A tryptophan close to the C-terminus stands out in the site considered here, a patch of helices and loops that mixes nonpolar side chains with acidic ones. The target is a putative toxin-antitoxin system toxin component of the PIN family, from unclassified Candidatus Kentron (the sequence may be one domain of it), and the binder is a 119-residue nanobody.

Target: MNEPYRAVIDTNVLVAGLYSASGASHQILQWVEQGEIVPFLSTTLLFEYEELLRRKQNSLLLTDREIDDVLDGFCSLAETRNIHFLWRPQLSDPKDDHVLELAVAASVADIITHNVKDFSRASSFGVRVIRPAELLLTLRKLRRDTPRSSIPSGELPWVH

Starting nanobody: QVQLVESGGGLVQPGGSLRLSCAASGSTSGIMLWGWYRQAPGEQRESVASMRILLPPKYADSVKGRFTISRDNAKNTVALQMNSLKPEDTAVYYCHAAISLGGEAVDYWGQGTQVTVSS

In silico complex, binder last:
């Protein structure tokens, strides 16, 4: 596997990874930063990221400017997709429909989330739902077995 | 639980360069913030540079453009490249790391390394 891993990262993984450095979510964010994971974004997911980061600002120890920098950095590392249609709702919690729709529209097989139960119908669309710890174990094994430096480095918007 | 060891300090002429390094050992997987601080005699310890995941590095105004913080994840080290050094940069430089424990940060400090900029 020489290509970067492509996935939709649910908001709870972003927040958990910024909250503590001692978990799988943090290591997944490190791999996003290093270009080993290419995240996919929609406008809706980006708005959800912003809303939750600002709500949890004090517990995350982030200033308003730092929240903007995280969002800008994620945008610069991500591939974006427009979602032009669809009937809603498809999930039992319709506020998660947009995450599944993004994974389908981007033709990515994986949603990374702590809350797998919210995506129980994802398999009907050929989309796998995986927890950060399971993904970490899988990707660490692949990186040890096939180490390559062919992955392009992403640039963050403040790196000039 | 975390031990930090600085190296690379020394005596240098004005305009010269030094590279400080800080090696971390122990339970280092939880480090969320790396930083460098300095303290001149009779002064308070001040932040020089810091970095956190998905954020740009931060620098004190007095060192912007001259100092660069960087991290080597494979070696659990953080470095401070110091260029165009001035006599006012003379200080003991301390490595700093912070770990989040249930939403509460715990700070670790190295023993410090002396940097002296003198003709």
């Amino acid at each position: 596997m020489n290509e970067p891993y492509r996935a939709v990262i649910d908001t709870n993984v972003l927040v958990a990874g910024l909250y503590s450095a001692s978990g799988a979510s943090h290591q997944i964010l490190q791999w996003v930063e290093q270009g080993e994971i290419v995240p996919f974004l929609s406008t809706t997911l980006l708005f959800e990221y912003e809303e939750l980061l600002r709500r949890k600002q004090n517990s995350l120890l982030l200033t308003d400017r730092e929240i903007d920098d995280v969002l800008d950095g994620f945008c610069s590392l991500a591939e974006t997709r427009n979602i032009h249609f669809l009937w809603r709702p498809q999930l039992s919690d319709p506020k998660d429909d947009h995450v599944l729709e993004l994974a389908v529209a981007a033709s990515v097989a994986d949603i990374i989330t702590h809350n797998v139960k919210d995506f129980s119908r994802a398999s009907s669309f050929g989309v796998r739902v995986i927890r950060p710890a399971e993904l970490l174990l899988t990707l660490r094994k692949l990186r040890r077995d096939t180490p390559r430096s062919s992955i392009p480095s992403g640039e963050l918007p403040w790196v000039h | 639980q975390v031990q930090l060891v600085e190296s690379g300090g020394g005596l240098v002429q004005p305009g010269g360069s030094l590279r400080l390094s800080c090696a971390a050992s122990g339970s280092t997987s939880g480090i969320m913030l790396w930083g460098w601080y300095r303290q001149a005699p009779g002064e308070q310890r001040e932040s020089v540079a810091s970095m956190r995941i998905l954020l740009p590095p931060k620098y004190a105004d007095s060192v912007k453009g001259r100092f660069t913080i960087s991290r080597d994840n494979a070696k659990n080290t953080v470095a401070l490249q110091m260029n165009s050094l001035k006599p006012e940069d003379t200080a003991v430089y301390y490595c700093h790391a912070a770990i989040s424990l249930g939403g509460e940060a715990v700070d670790y400090w190295g023993q410090g390394t002396q940097v002296t900029v003198s003709s």

Numbering is sequential along each chain and follows no antibody scheme. All structures are modelled, and every statement about binding is a prediction drawn from them, not a measurement. Each round makes one replacement in the baseline, the best design up to that point.

## Round 1: P56S

P56S, in the binder's CDR2, is expected to give a weaker binder. The proline rests against target D69 and W158, whereas the serine variant has no reliable modelled pose. Proline restricts the backbone, so serine may loosen the loop as well as remove nonpolar surface.

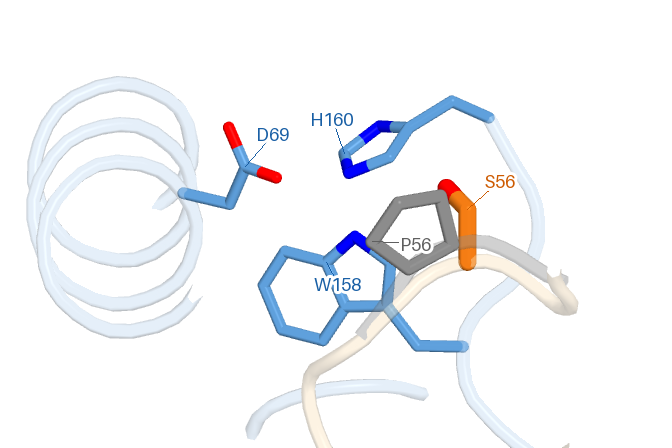
P56S near target D69, W158 and H160, with the old side chain gray, the new one orange and target residues blue. Throughout, dashed lines are the polar contacts of just the one model drawn; the description keeps to bonds found in a majority of the models.

## Round 2: I53W

I53W brings a large predicted loss. The CDR2 isoleucine lies against target H26, L29 and Q30, along one helix, and with tryptophan the binder cannot be placed with confidence. The indole is probably too bulky for this surface.

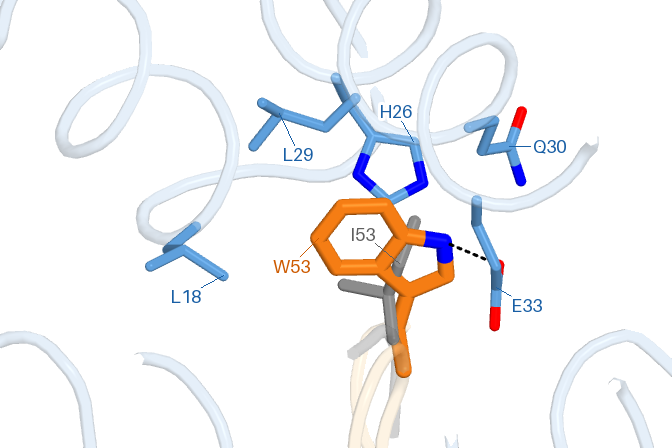
I53W with target H26, L29, Q30 and E33.

## Round 3: P57T

P57T is a predicted gain and becomes the baseline. This CDR2 position is peripheral: proline grazes target W158, and threonine grazes V159. Elsewhere, CDR1 gains backbone hydrogen bonds, from binder S29 to target S20 and S22 and from binder I31 to target A21. In CDR3, S100 and G103 lose hydrogen bonds to target Y19. The local contacts do not explain the gain, which may come from a resettling of the loops.

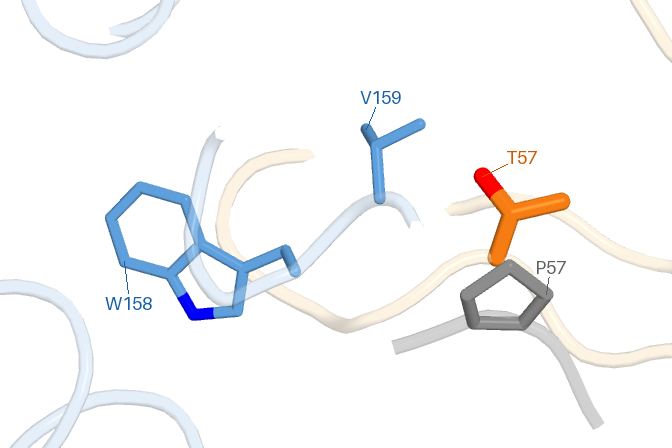
P57T beside target W158 and V159.

## Round 4: S100D

With S100D, the nanobody is expected to be a weaker binder. In the baseline model, this CDR3 serine hydrogen bonds to the backbone of target S59, leans on L61 and reaches Y19 through its own backbone. Aspartate only rests against Y19. A carboxylate, normally unable to donate a hydrogen bond and costly to desolvate, seems ill suited to a place beside leucine.

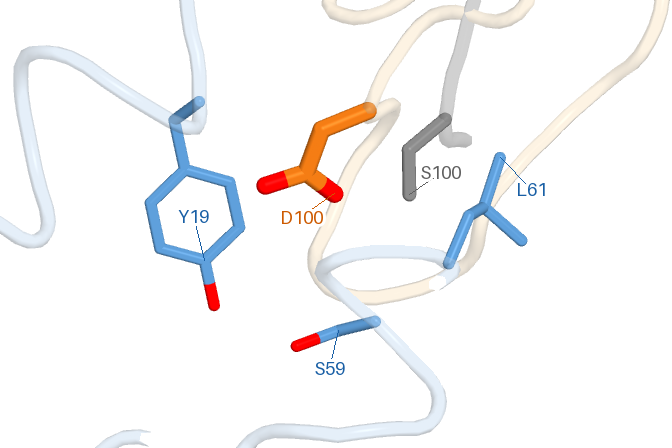
S100D with target Y19, S59 and L61.

## Round 5: P56W

P56W produces a predicted loss. Tryptophan trades the proline's contact with target D69 for contacts with E33, G73, L77 and L156, and binder K58 gains a salt bridge to D69. Meanwhile, the CDR1 hydrogen bonds from round 3 give way to a backbone pairing of binder S29 with target S22. The added surface apparently fails to compensate for losing the proline's hold on the loop.

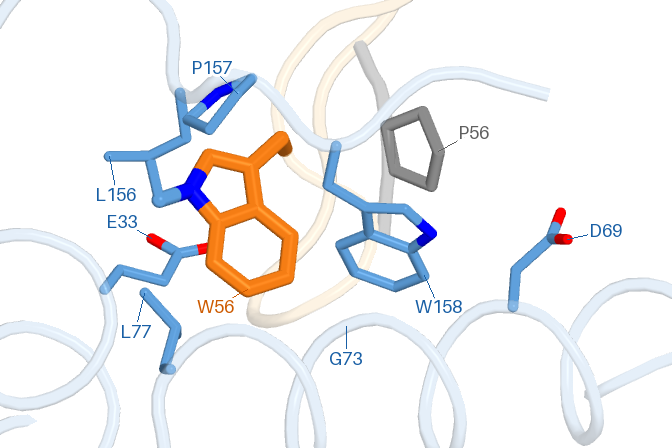
P56W among target E33, D69, G73, L77 and L156.

## Round 6: R52L

R52L is expected to make a much weaker binder. The CDR2 arginine hydrogen bonds to the backbone of target L18, L60 and L61 and lies against L62. The leucine variant yields no dependable pose. Although those target residues are leucines, what they offer is mostly polar backbone, which a guanidinium group can engage and a hydrocarbon cannot.

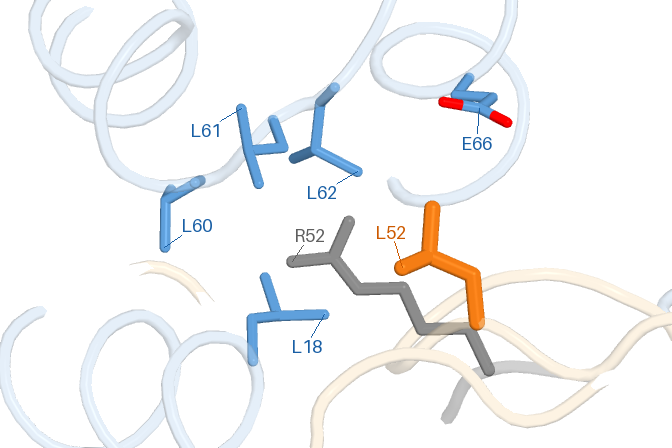
R52L, laid onto the earlier design's pose, with target L18, L60, L61 and L62.

## Round 7: S29T

S29T leaves predicted binding about unchanged, and the baseline keeps serine. The backbone of this CDR1 residue hydrogen bonds to target S20 and S22. Threonine only brushes them, but the backbone of neighbouring binder G30 picks up a bond to S20, which may offset the difference.

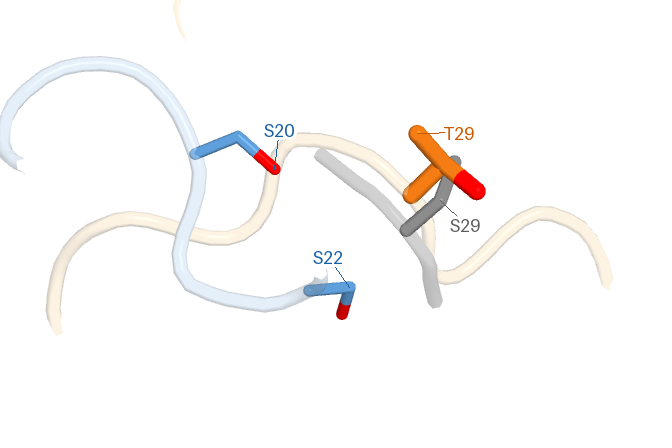
S29T next to target S20 and S22.

## Round 8: P56G

A large predicted loss follows P56G. The proline's contact with target D69 gives way to a complex that cannot be modelled reliably. Glycine has no side chain and the freest backbone, which supports the inference that CDR2 benefits from restraint here.

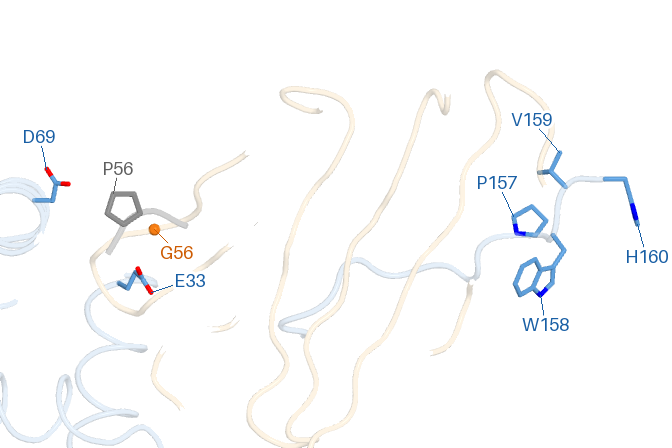
P56G near target D69, P157 and W158.

## Round 9: L55M

The L55M variant is expected to be a weaker binder. The CDR2 leucine sits against target E66 and V70, while methionine leaves the pose uncertain. Both are nonpolar, so the cause may be shape, with a long, flexible chain fitting less well than a branched one.

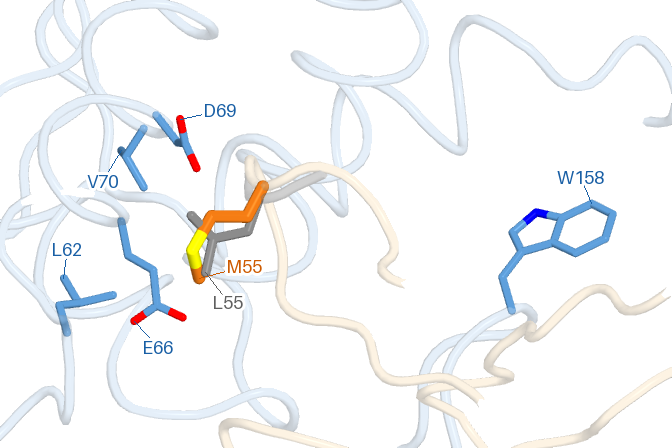
L55M with target E66, D69 and V70.

## Round 10: P56M

For P56M, the result is a large predicted loss. Proline's contact with target D69 again gives way to an uncertain pose. Since small, aromatic and flexible nonpolar replacements all fall short, the ring's backbone constraint seems to matter more than size or hydrophobicity.

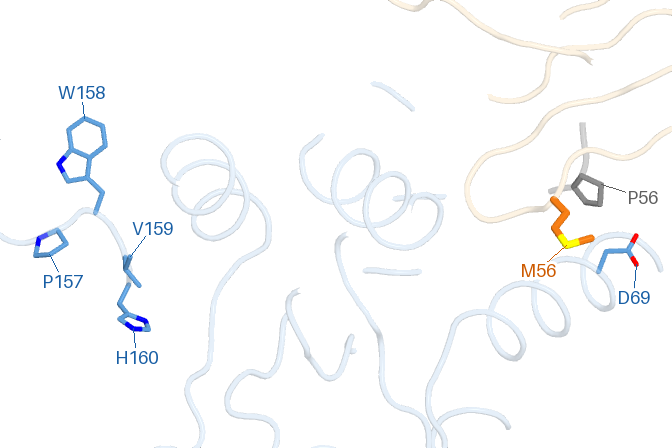
P56M near target D69, W158 and H160.

## Round 11: L55I

L55I is expected to be a stronger binder and joins P57T in the baseline. Isoleucine keeps the leucine's contact with target E66 but not that with V70. In CDR1, binder S29 gains a backbone pairing with target S22, while binder I31 loses its pairing with A21. These contacts offer no clear explanation, though branching close to the backbone may steady CDR2.

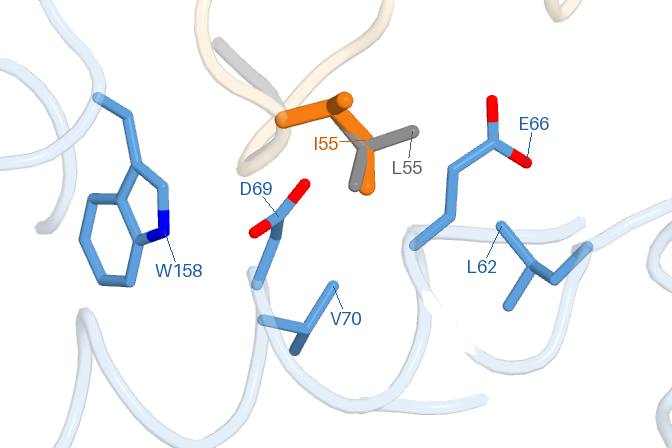
L55I with target E66, D69 and V70.

## Round 12: R52M

R52M causes a large predicted loss. In this baseline, arginine bonds to the backbone of target L60 and L61 and touches L62; with methionine, no trustworthy pose emerges. Methionine offers some of arginine's reach but, like leucine, no side-chain hydrogen bond donor, suggesting that the polar tip is what counts.

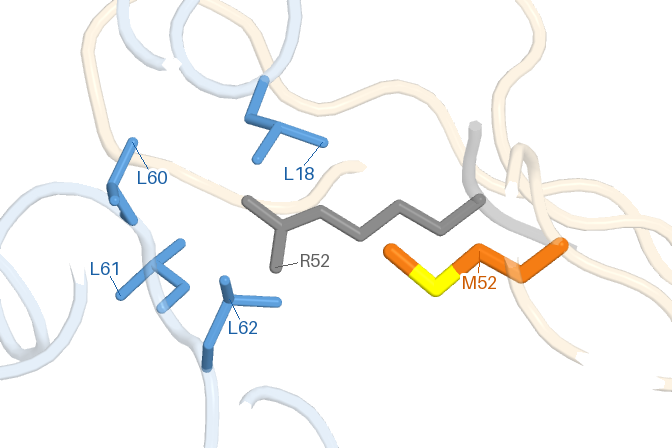
R52M with target L18, L60, L61 and L62.

## Round 13: I53H

After I53H, the nanobody is expected to be a much weaker binder. Isoleucine spans target H26, L29, Q30 and E33, but histidine retains only H26, and the pose shifts. Binder M32 gains contacts with target L18, S20 and A21. However, binder L54 loses its backbone bond to target E33 and its contact with V70, and binder S29 loses its pairing with S22. Together with round 2, this suggests that flat rings fit this helix poorly.

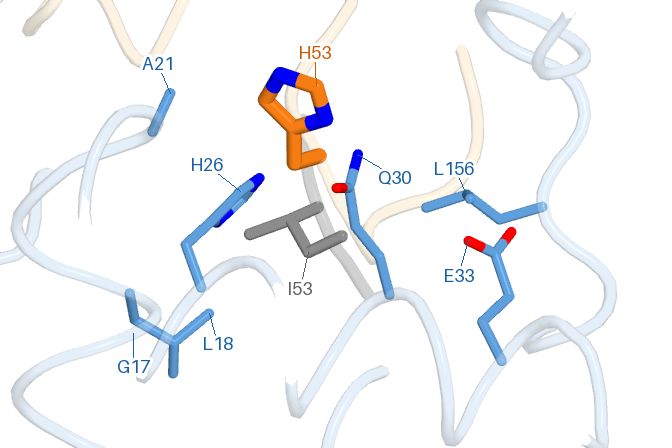
I53H with target A21, H26, Q30 and E33.

## Round 14: S100T

S100T gives a predicted gain and is carried forward. Threonine keeps the serine's contact with target L61 but drops the hydrogen bond to the S59 backbone. Binder M32 gains contacts with target L18, S20 and A21, while hydrogen bonds from binder S29 to target S22 and binder N73 to target Q30 disappear. Because the S59 bond is lost with both threonine and aspartate, their difference more plausibly lies in a neutral, methyl-bearing side chain suiting L61.

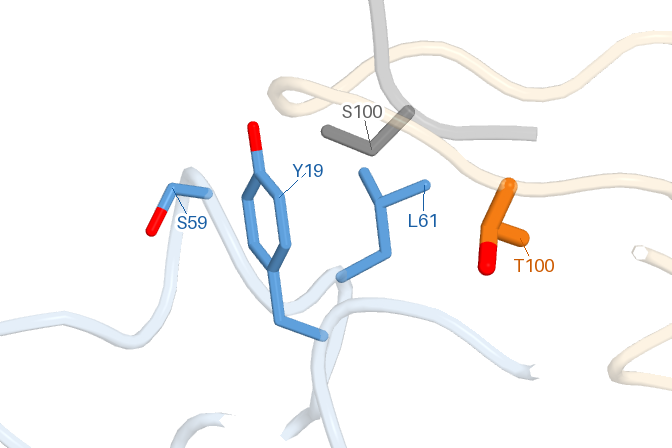
S100T with target Y19, S59 and L61.

## Round 15: G103K

G103K is a predicted loss. The CDR3 glycine forms a backbone-to-backbone hydrogen bond with target S59, whereas lysine only skims S59 and L61. Adjacent binder G102 also loses its backbone bond to target Y19. The loop may need glycine's conformational freedom to approach closely.

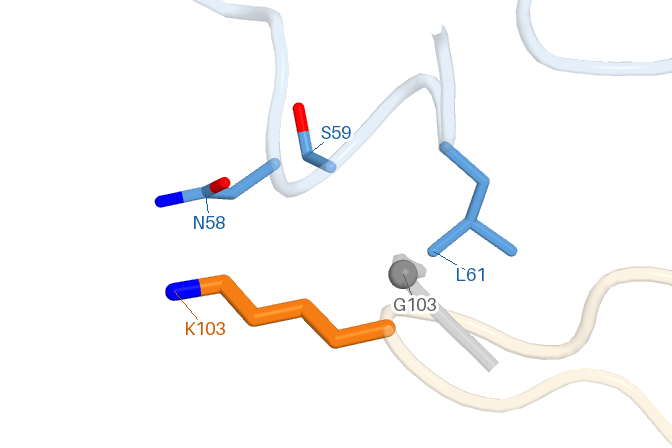
G103K near target N58, S59 and L61.

## What the predictions favor

The best design carries L55I+P57T+S100T. It has a confidently modelled interface and is expected to be a much stronger binder than the starting nanobody.

Final nanobody: QVQLVESGGGLVQPGGSLRLSCAASGSTSGIMLWGWYRQAPGEQRESVASMRILIPTKYADSVKGRFTISRDNAKNTVALQMNSLKPEDTAVYYCHAAITLGGEAVDYWGQGTQVTVSS

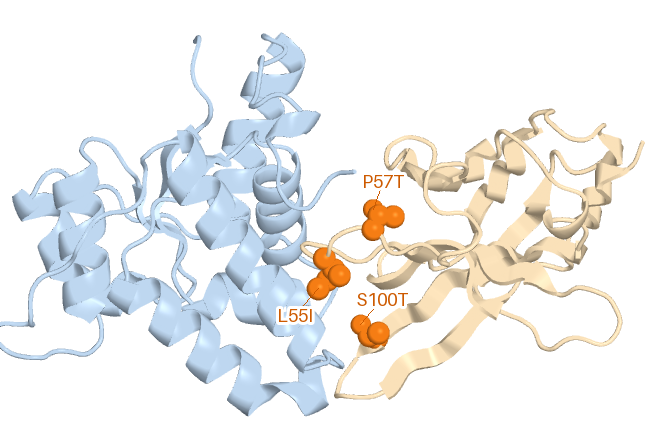
The whole final complex, with the target pale blue, the binder pale orange and side chains that differ from the start as orange spheres.

CDR2 carries most of the modelled interface. The predictions favor arginine at binder position 52, bonding to the backbone of target L18, L60 and L61. They favor isoleucine at 53 against the target helix from H26 to E33, isoleucine at 55 against E66, proline at 56 beside D69, and threonine at the peripheral 57. Binder L54 rests on target L29, E33, V70, F74 and W158, and binder K58 forms a salt bridge with target E66, although neither was varied.

On the flanks, binder M32, also unvaried, covers target L18, S20, A21 and H26. In CDR3, the predictions favor a small, neutral threonine at 100 against target L61 and glycine at 103 for backbone pairing with S59. They weigh against nonpolar residues at 52, aromatic rings at 53, methionine at 55, giving up the proline at 56, and charged replacements at 100 or 103.